# Fitting a minibinder to a DUF4142 protein

A methionine sits at the heart of this site, within reach of both helices of a 64-residue minibinder. Around it lie more methionines, lysines and glutamates, all belonging to a DUF4142 domain-containing protein from Hyphomicrobiales. Every structure and binding outcome here is a computer prediction, not a measurement.

Target sequence: MHRRQILSSIAALSAGFVATSAFAQATAKKTDPEAMGEAERKHAMMTMKVGALSLATSRIAEKKDTGPMVAQFAMFEVAEQETIADVLNSMKKSESAAKGSMTKPSEAEVMDMLDAEGKQMVEKLQGLSGTEFSKMYVMAQTEGHQKLLAIQEEYLKVGENREHLNVTKLARGQIKEHLKLLADIKTDLG

Starting binder: QSSSSTLDDILFEFLQMGEEKFEKAFEKYIEAKKNGSPSEIEDAGEELADAAFTLSFGLKLYLQ

This is the structural model for those sequences.
């Protein structure tokens, strides 16, 4: 079994981004802070992909008979993931008029964003109930939120787009609050 | 481990999937370093980092 140190993948990613990003950051300091570059596209794509699983599993949790803490978290997560998806999509449409109305991703659109592991998680959660559902749901949400936090923090190191930075800072705050809630729910579940 | 624990069986299945994903991502990254463009190296590195995170998280859960 091959074991790969996480440091070499982080270093390769960082060296690629730092070498290109240092040159791009020097150039971007002299350019439009409203410009959308590769860092913004990757941030939005990664945030939407990880968020899609969180949304899919939370929509399932809303239909399950769970305890009040899981039910409340699922309701918050559905609303917040739908909001983030709409915000990120609206920032891609630079030629479209801005609007205050929201568009939620359909169930089919969310499922299409999932990889094989994500689809398996959805299938497993659909077959669970009671405490086993709640424990698996909290584990999946914790992993997803830790990934989301890292995605936001990595963008904050290199991003220069004002609108994207502002959204990222707010999303980071929500993710940190959710991680605390998930830790409390995990403790309550035993 | 226990036949009475559905959750433990599910966690083990995800651990196995995570290990396979990590191995594939590692091989893809090594290939990209040898023959890939800068963008292919970057994308493979991101996939490897994600697979490593998933595997580490799953292992911590399973070993508790």
């Amino acid at each position: 079994m091959h074991r790969r140190q996480i440091l070499s993948s982080i270093a390769a990613l960082s060296a690629g981004f730092v070498a290109t990003s240092a040159f791009a950051q020097a150039t971007a300091k002299k350019t439009d802070p409203e410009a959308m570059g590769e860092a913004e596209r990757k941030h939005a794509m990664m945030t939407m992909k990880v968020g899609a699983l969180s949304l899919a599993t939370s929509r399932i949790a809303e239909k399950k008979d769970t305890g009040p803490m899981v039910a409340q978290f699922a309701m918050f997560e559905v609303a917040e993931q739908e909001t983030i998806a709409d915000v990120l999509n609206s920032m891609k449409k630079s030629e479209s008029a801005a609007k205050g109305s929201m568009t939620k991703p359909s169930e089919a659109e969310v499922m299409d964003m999932l990889d094989a592991e994500g689809k398996q998680m959805v299938e497993k959660l659909q077959g669970l109930s009671g405490t086993e559902f709640s424990k698996m749901y909290v584990m999946a949400q914790t992993e997803g939120h830790q990934k989301l936090l890292a995605i936001q923090e990595e963008y904050l190191k290199v991003g220069e787009n004002r609108e994207h930075l502002n959204v990222t800072k707010l999303a980071r705050g929500q993710i940190k609050e959710h991680l605390k809630l998930l830790a409390d729910i995990k403790t309550d579940l035993g | 481990q226990s036949s009475s624990s559905t959750l433990d069986d599910i966690l083990f299945e995800f651990l196995q999937m995570g290990e396979e994903k990590f191995e594939k991502a590692f091989e893809k990254y090594i290939e990209a370093k040898k023959n890939g463009s800068p963008s292919e190296i970057e994308d493979a590195g991101e996939e490897l980092a994600d697979a490593a995170f998933t595997l580490s998280f799953g292992l911590k859960l399973y070993l508790q």

Each mutant is made from the working design, the best one so far, and compared with it.

## 1. What does S56A do in helix 2?

Binder Ser56 has no steady contact with the target. With alanine there, the modelled interaction gets stronger, and S56A enters the working design. Ala56 makes no steady contact either, but binder Ala52 now rests against target Phe17. The benefit may be indirect, since alanine favors a helix more than serine does.

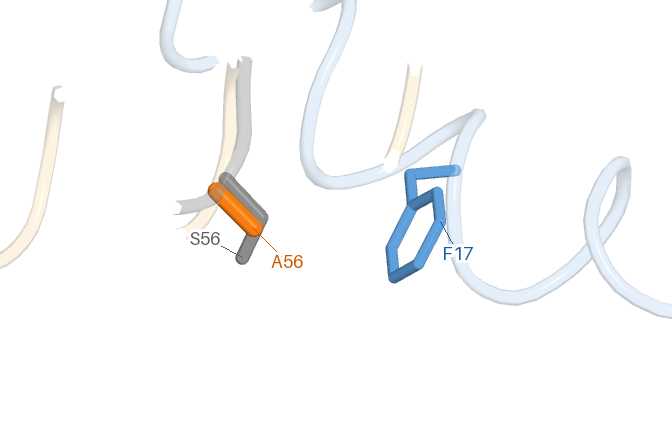
S56A near target Phe17, with the old binder overlaid on the new pose, the old side chain gray, the new one orange and the target blue. Throughout, dashed lines are the polar contacts of just the one model drawn; only those that persist from model to model count as bonds in the text.

## 2. How does F57H fare?

Binder Phe57 lies against target Thr142, Glu143 and Gln146. Histidine is predicted to be strongly deleterious. The model cannot place this mutant with confidence, so there are no new contacts to read. A smaller, more polar ring may cover this surface poorly.

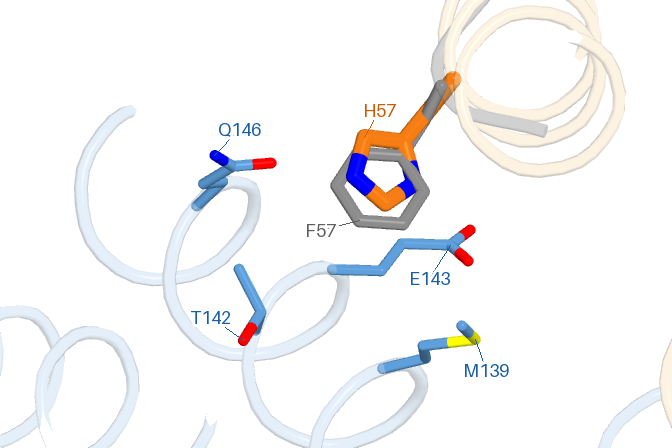
F57H with target Met139, Thr142, Glu143 and Gln146.

## 3. What happens with F12D?

Binder Phe12 touches Arg3, Ile6 and Leu7 near the target's N-terminus. Predicted affinity decreases. Asp12 forms a salt bridge with Arg3, but the pose shifts and binder Asp9 loses its own bridge to that arginine. The new charge pair apparently cannot replace the ring's packing.

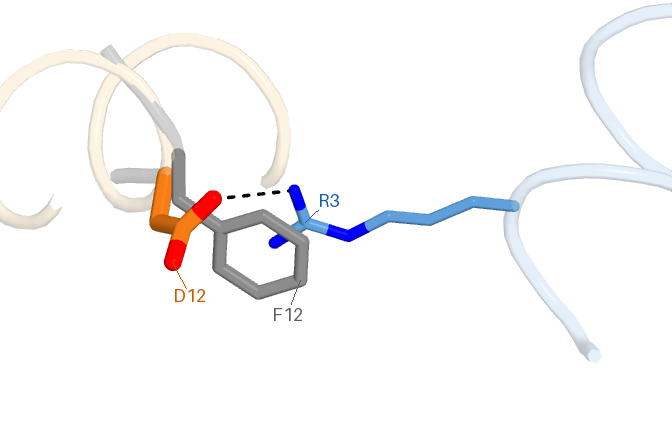
F12D and target Arg3, with the old binder overlaid on the new pose.

## 4. And with F12I?

Isoleucine keeps binder position 12 hydrophobic, in place of the ring that meets target Arg3, Ile6 and Leu7. The mutant ranks worse. Ile12 finds no steady contact and the pose moves, suggesting that hydrophobicity is not enough without phenylalanine's reach.

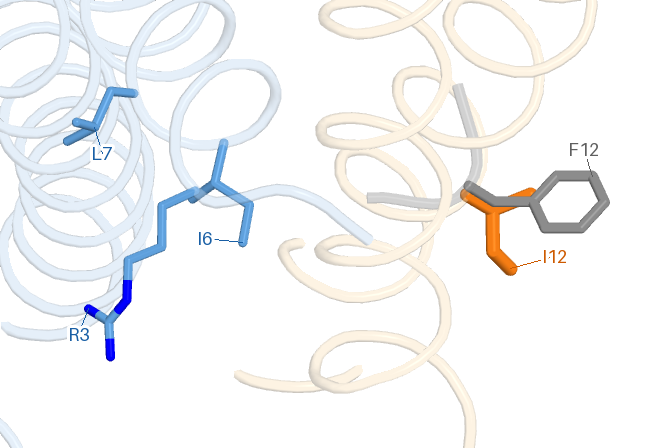
F12I with target Arg3, Ile6 and Leu7.

## 5. What does L59F change?

Binder Leu59 nestles against target Ile10 and Ala11. The modelled interaction gets weaker. Phe59 meets target Leu7 and Ile10 in a shifted pose, while binder Phe12 loses target Ile6 and Leu7. The bulkier side chain may displace existing packing.

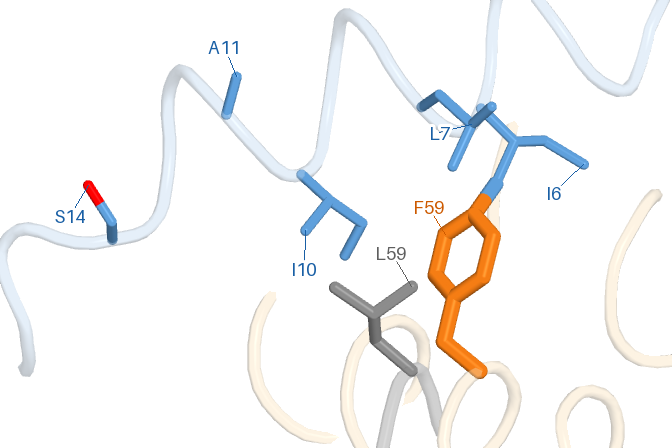
L59F with target Ile6, Leu7, Ile10, Ala11 and Ser14.

## 6. Where does F12S lead?

A small, polar serine replaces binder Phe12, the partner of target Arg3, Ile6 and Leu7. This is predicted to be deleterious. Ser12 has no lasting contact, and the pose shifts. All three replacements move the binder, so the ring probably helps set its position.

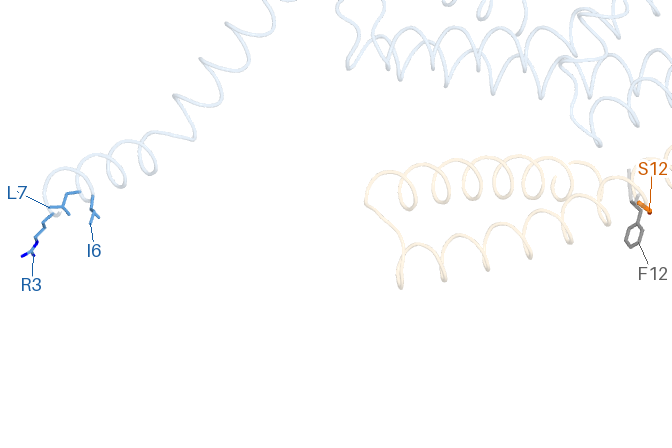
F12S with target Arg3, Ile6 and Leu7.

## 7. What is the effect of E19F?

Despite its charge, binder Glu19 leans on the target's hydrophobic Ile10 and Leu13. With phenylalanine, predicted affinity decreases. The ring touches the same two residues, so the contacts leave the decline unexplained.

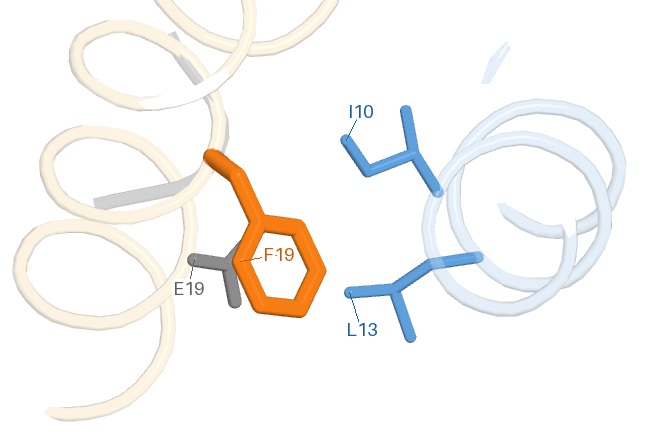
E19F with target Ile10 and Leu13.

## 8. How does the isomer swap I10L fare?

Binder Ile10 sits against target Lys124, Leu128 and Met136. The mutant ranks far worse. Leu10 keeps the latter two and trades Lys124 for Glu132, while binder Leu11 loses target Met136 and binder Phe14 loses target Glu117. These changes hardly explain so large a drop, though isoleucine's branching near the backbone may matter for the fit.

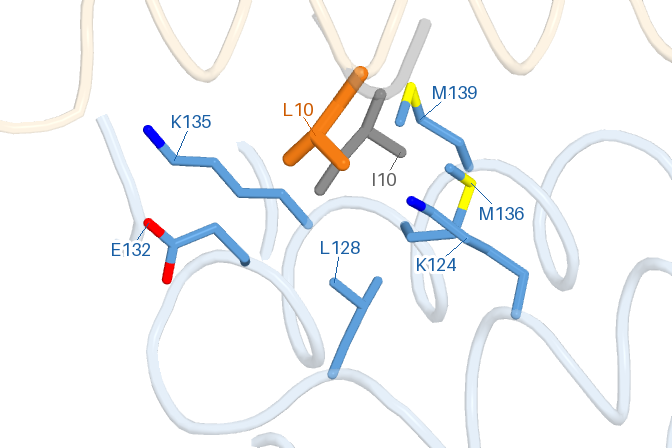
I10L with target Lys124, Leu128, Glu132 and Met136, the old binder overlaid on the new pose.

## 9. What happens with G58R?

Binder Gly58 has no side chain and no steady target contact. Arginine is predicted to be beneficial, and G58R joins S56A in the working design. Arg58 forms salt bridges with target Glu117 and Glu143, and helix 1 adjusts its packing, with binder Phe14 gaining target Met139. Pairing with two acids is the likely advantage, and replacing glycine may also steady the helix.

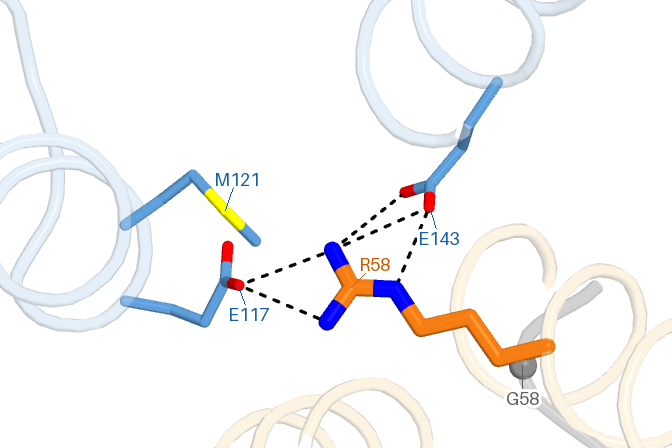
G58R with target Glu117, Met121 and Glu143.

## 10. What does L61F do?

Binder Leu61 rests on target Met139. Phenylalanine makes the modelled interaction weaker. Yet Phe61 keeps Met139 and reaches target Lys186, which also gains a hydrogen bond from binder Gln64. The contacts offer no clear reason for the decline.

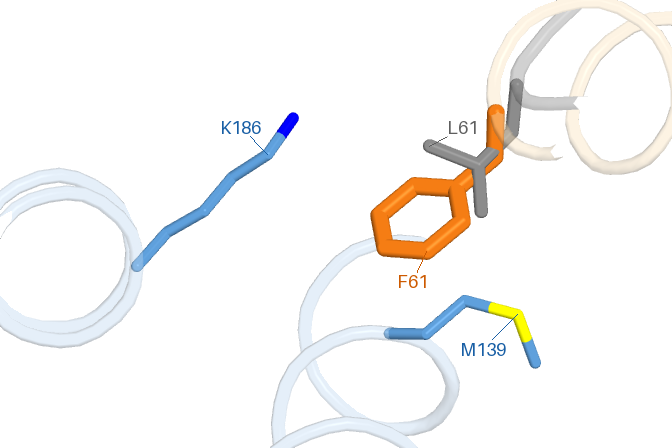
L61F with target Met139 and Lys186.

## 11. How does A49F play out?

Binder Ala49 has no regular partner on the target. The mutant ranks worse. Phe49 only grazes target Phe17, Ala19 and Thr20, so it probably adds a large hydrophobic group with nowhere to bury it.

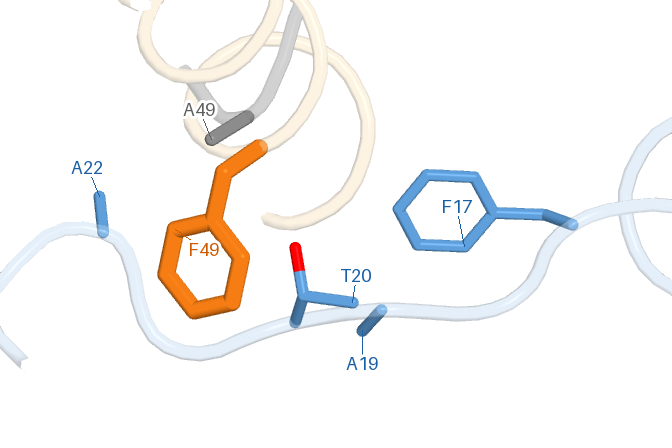
A49F with target Phe17, Ala19, Thr20 and Ala22.

## 12. What comes of F57V?

Valine replaces the binder ring that spans target Thr142, Glu143 and Gln146. Predicted affinity decreases sharply. Val57 keeps Glu143 and Gln146 but loses Thr142, and binder Phe14 and Met17 lose target Ala140 and Met121, respectively. Together with the histidine result, this suggests a need for a side chain that is both large and nonpolar.

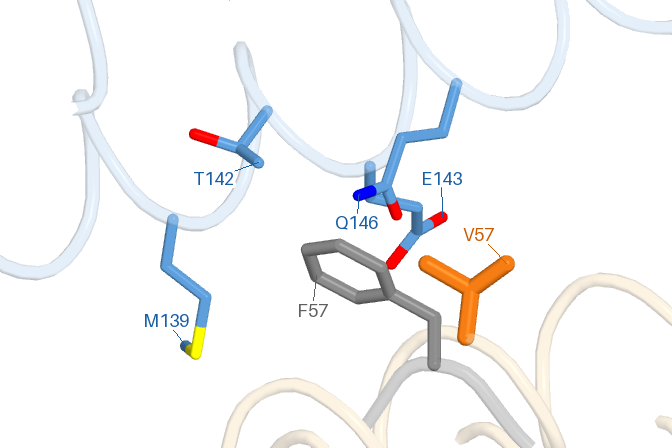
F57V with target Met139, Thr142, Glu143 and Gln146.

## 13. What does D8S change?

Binder Asp8 just brushes target Arg3. Serine is predicted to be neutral, and the working design stays as it is. Ser8 makes no steady contact, so that faint encounter probably contributes little.

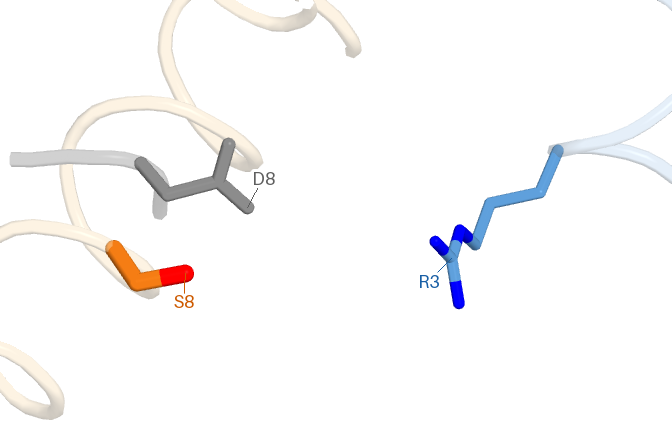
D8S with target Arg3.

## 14. What is the effect of D50Y?

Binder Asp50 forms a salt bridge with target Lys147 but also lies near the like-charged target Asp115. The modelled interaction gets weaker. Tyr50 settles against target Met46 and Ile151, the pose shifts and binder Phe14 loses target Met139. The salt bridge seems to be worth more than the new packing and the relief from repulsion.

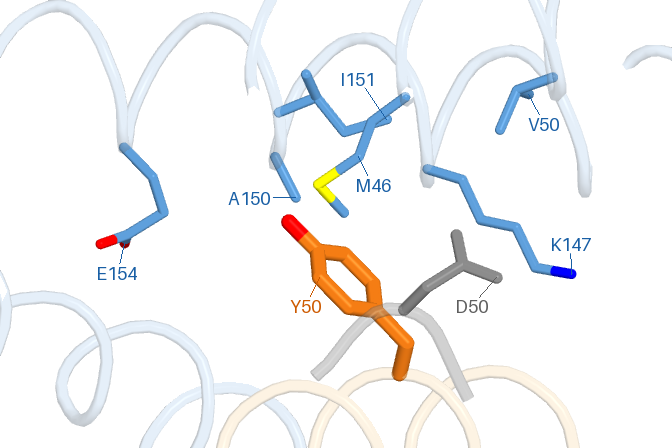
D50Y with target Met46, Lys147 and Ile151.

## 15. What happens with F22Y?

Binder Phe22 touches target Leu13 and Phe17. Adding a hydroxyl leaves predicted affinity about the same, and the mutation is not kept. Tyr22 retains only Leu13, but binder Phe26 picks up Phe17, which may compensate.

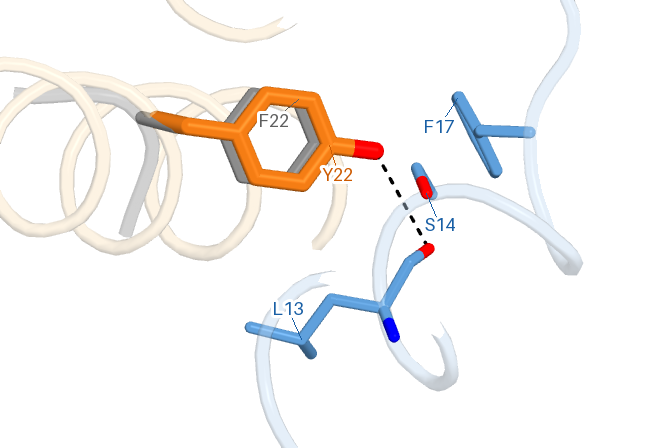
F22Y with target Leu13, Ser14 and Phe17.

## 16. How does L48R fare?

Binder Leu48 lies against target Phe17. The mutant ranks about level with the working design, which is retained. Arg48 makes only glancing contact with the ring, suggesting that this packing matters little.

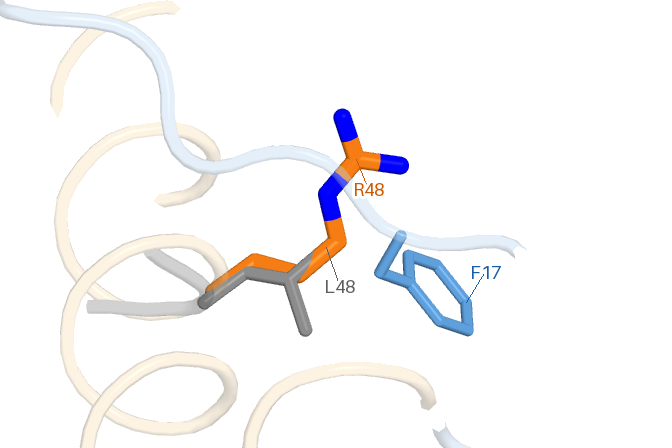
L48R with target Phe17.

## 17. What does L11E do?

Binder Leu11 packs against target Met139. With glutamate, predicted affinity increases, and L11E is carried forward. Glu11 still touches Met139 and adds both packing and a salt bridge with target Lys135. Its carbon stem probably does some of leucine's job while its tip pairs with the lysine. The gain comes despite lost salt bridges from binder Asp9 to target Arg3 and binder Glu42 to target Lys42.

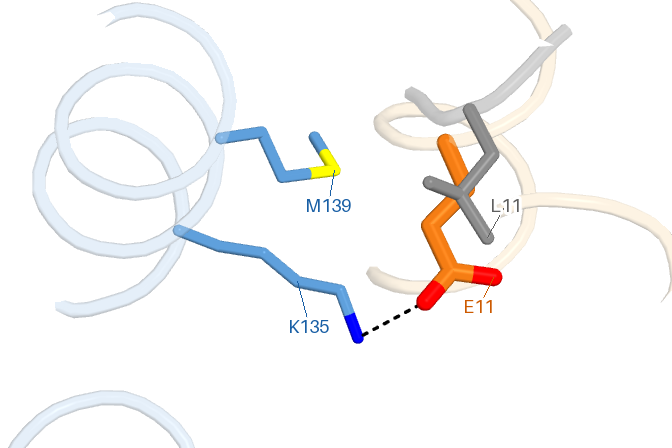
L11E with target Lys135 and Met139.

## What does this target want from a binder?

The best design is S56A+G58R+L11E, which ranks far better than the start and has a confidently predicted interface.

Final binder: QSSSSTLDDIEFEFLQMGEEKFEKAFEKYIEAKKNGSPSEIEDAGEELADAAFTLAFRLKLYLQ

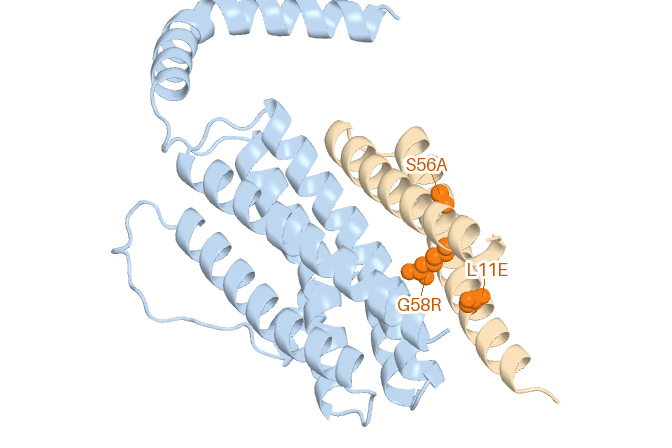
The final complex, with the target pale blue, the binder pale orange and the side chains that differ from the start as orange spheres.

The predictions favor closely fitted hydrophobic side chains at the center: binder Ile10 against target Leu128 and Met136, binder Phe57 across target Thr142, Glu143 and Gln146, and binder Leu61 on target Met139. Binder Phe14, Met17 and Phe53 also pack in the interface, though none is tested here.

Around that core, the model favors complementary charges: binder Glu11 for target Lys135, binder Arg58 for target Glu117 and Glu143, and binder Asp50 for target Lys147. Away from it, alanine is preferred to serine at binder position 56 and Phe12 is best retained, while positions 8, 22 and 48 tolerate the changes tried.

Above all, the predictions argue against reshaping binder Ile10 or making Phe57 smaller or more polar. They also discourage extra aromatic bulk at binder positions 19, 49, 50, 59 and 61, even where it brings new contacts.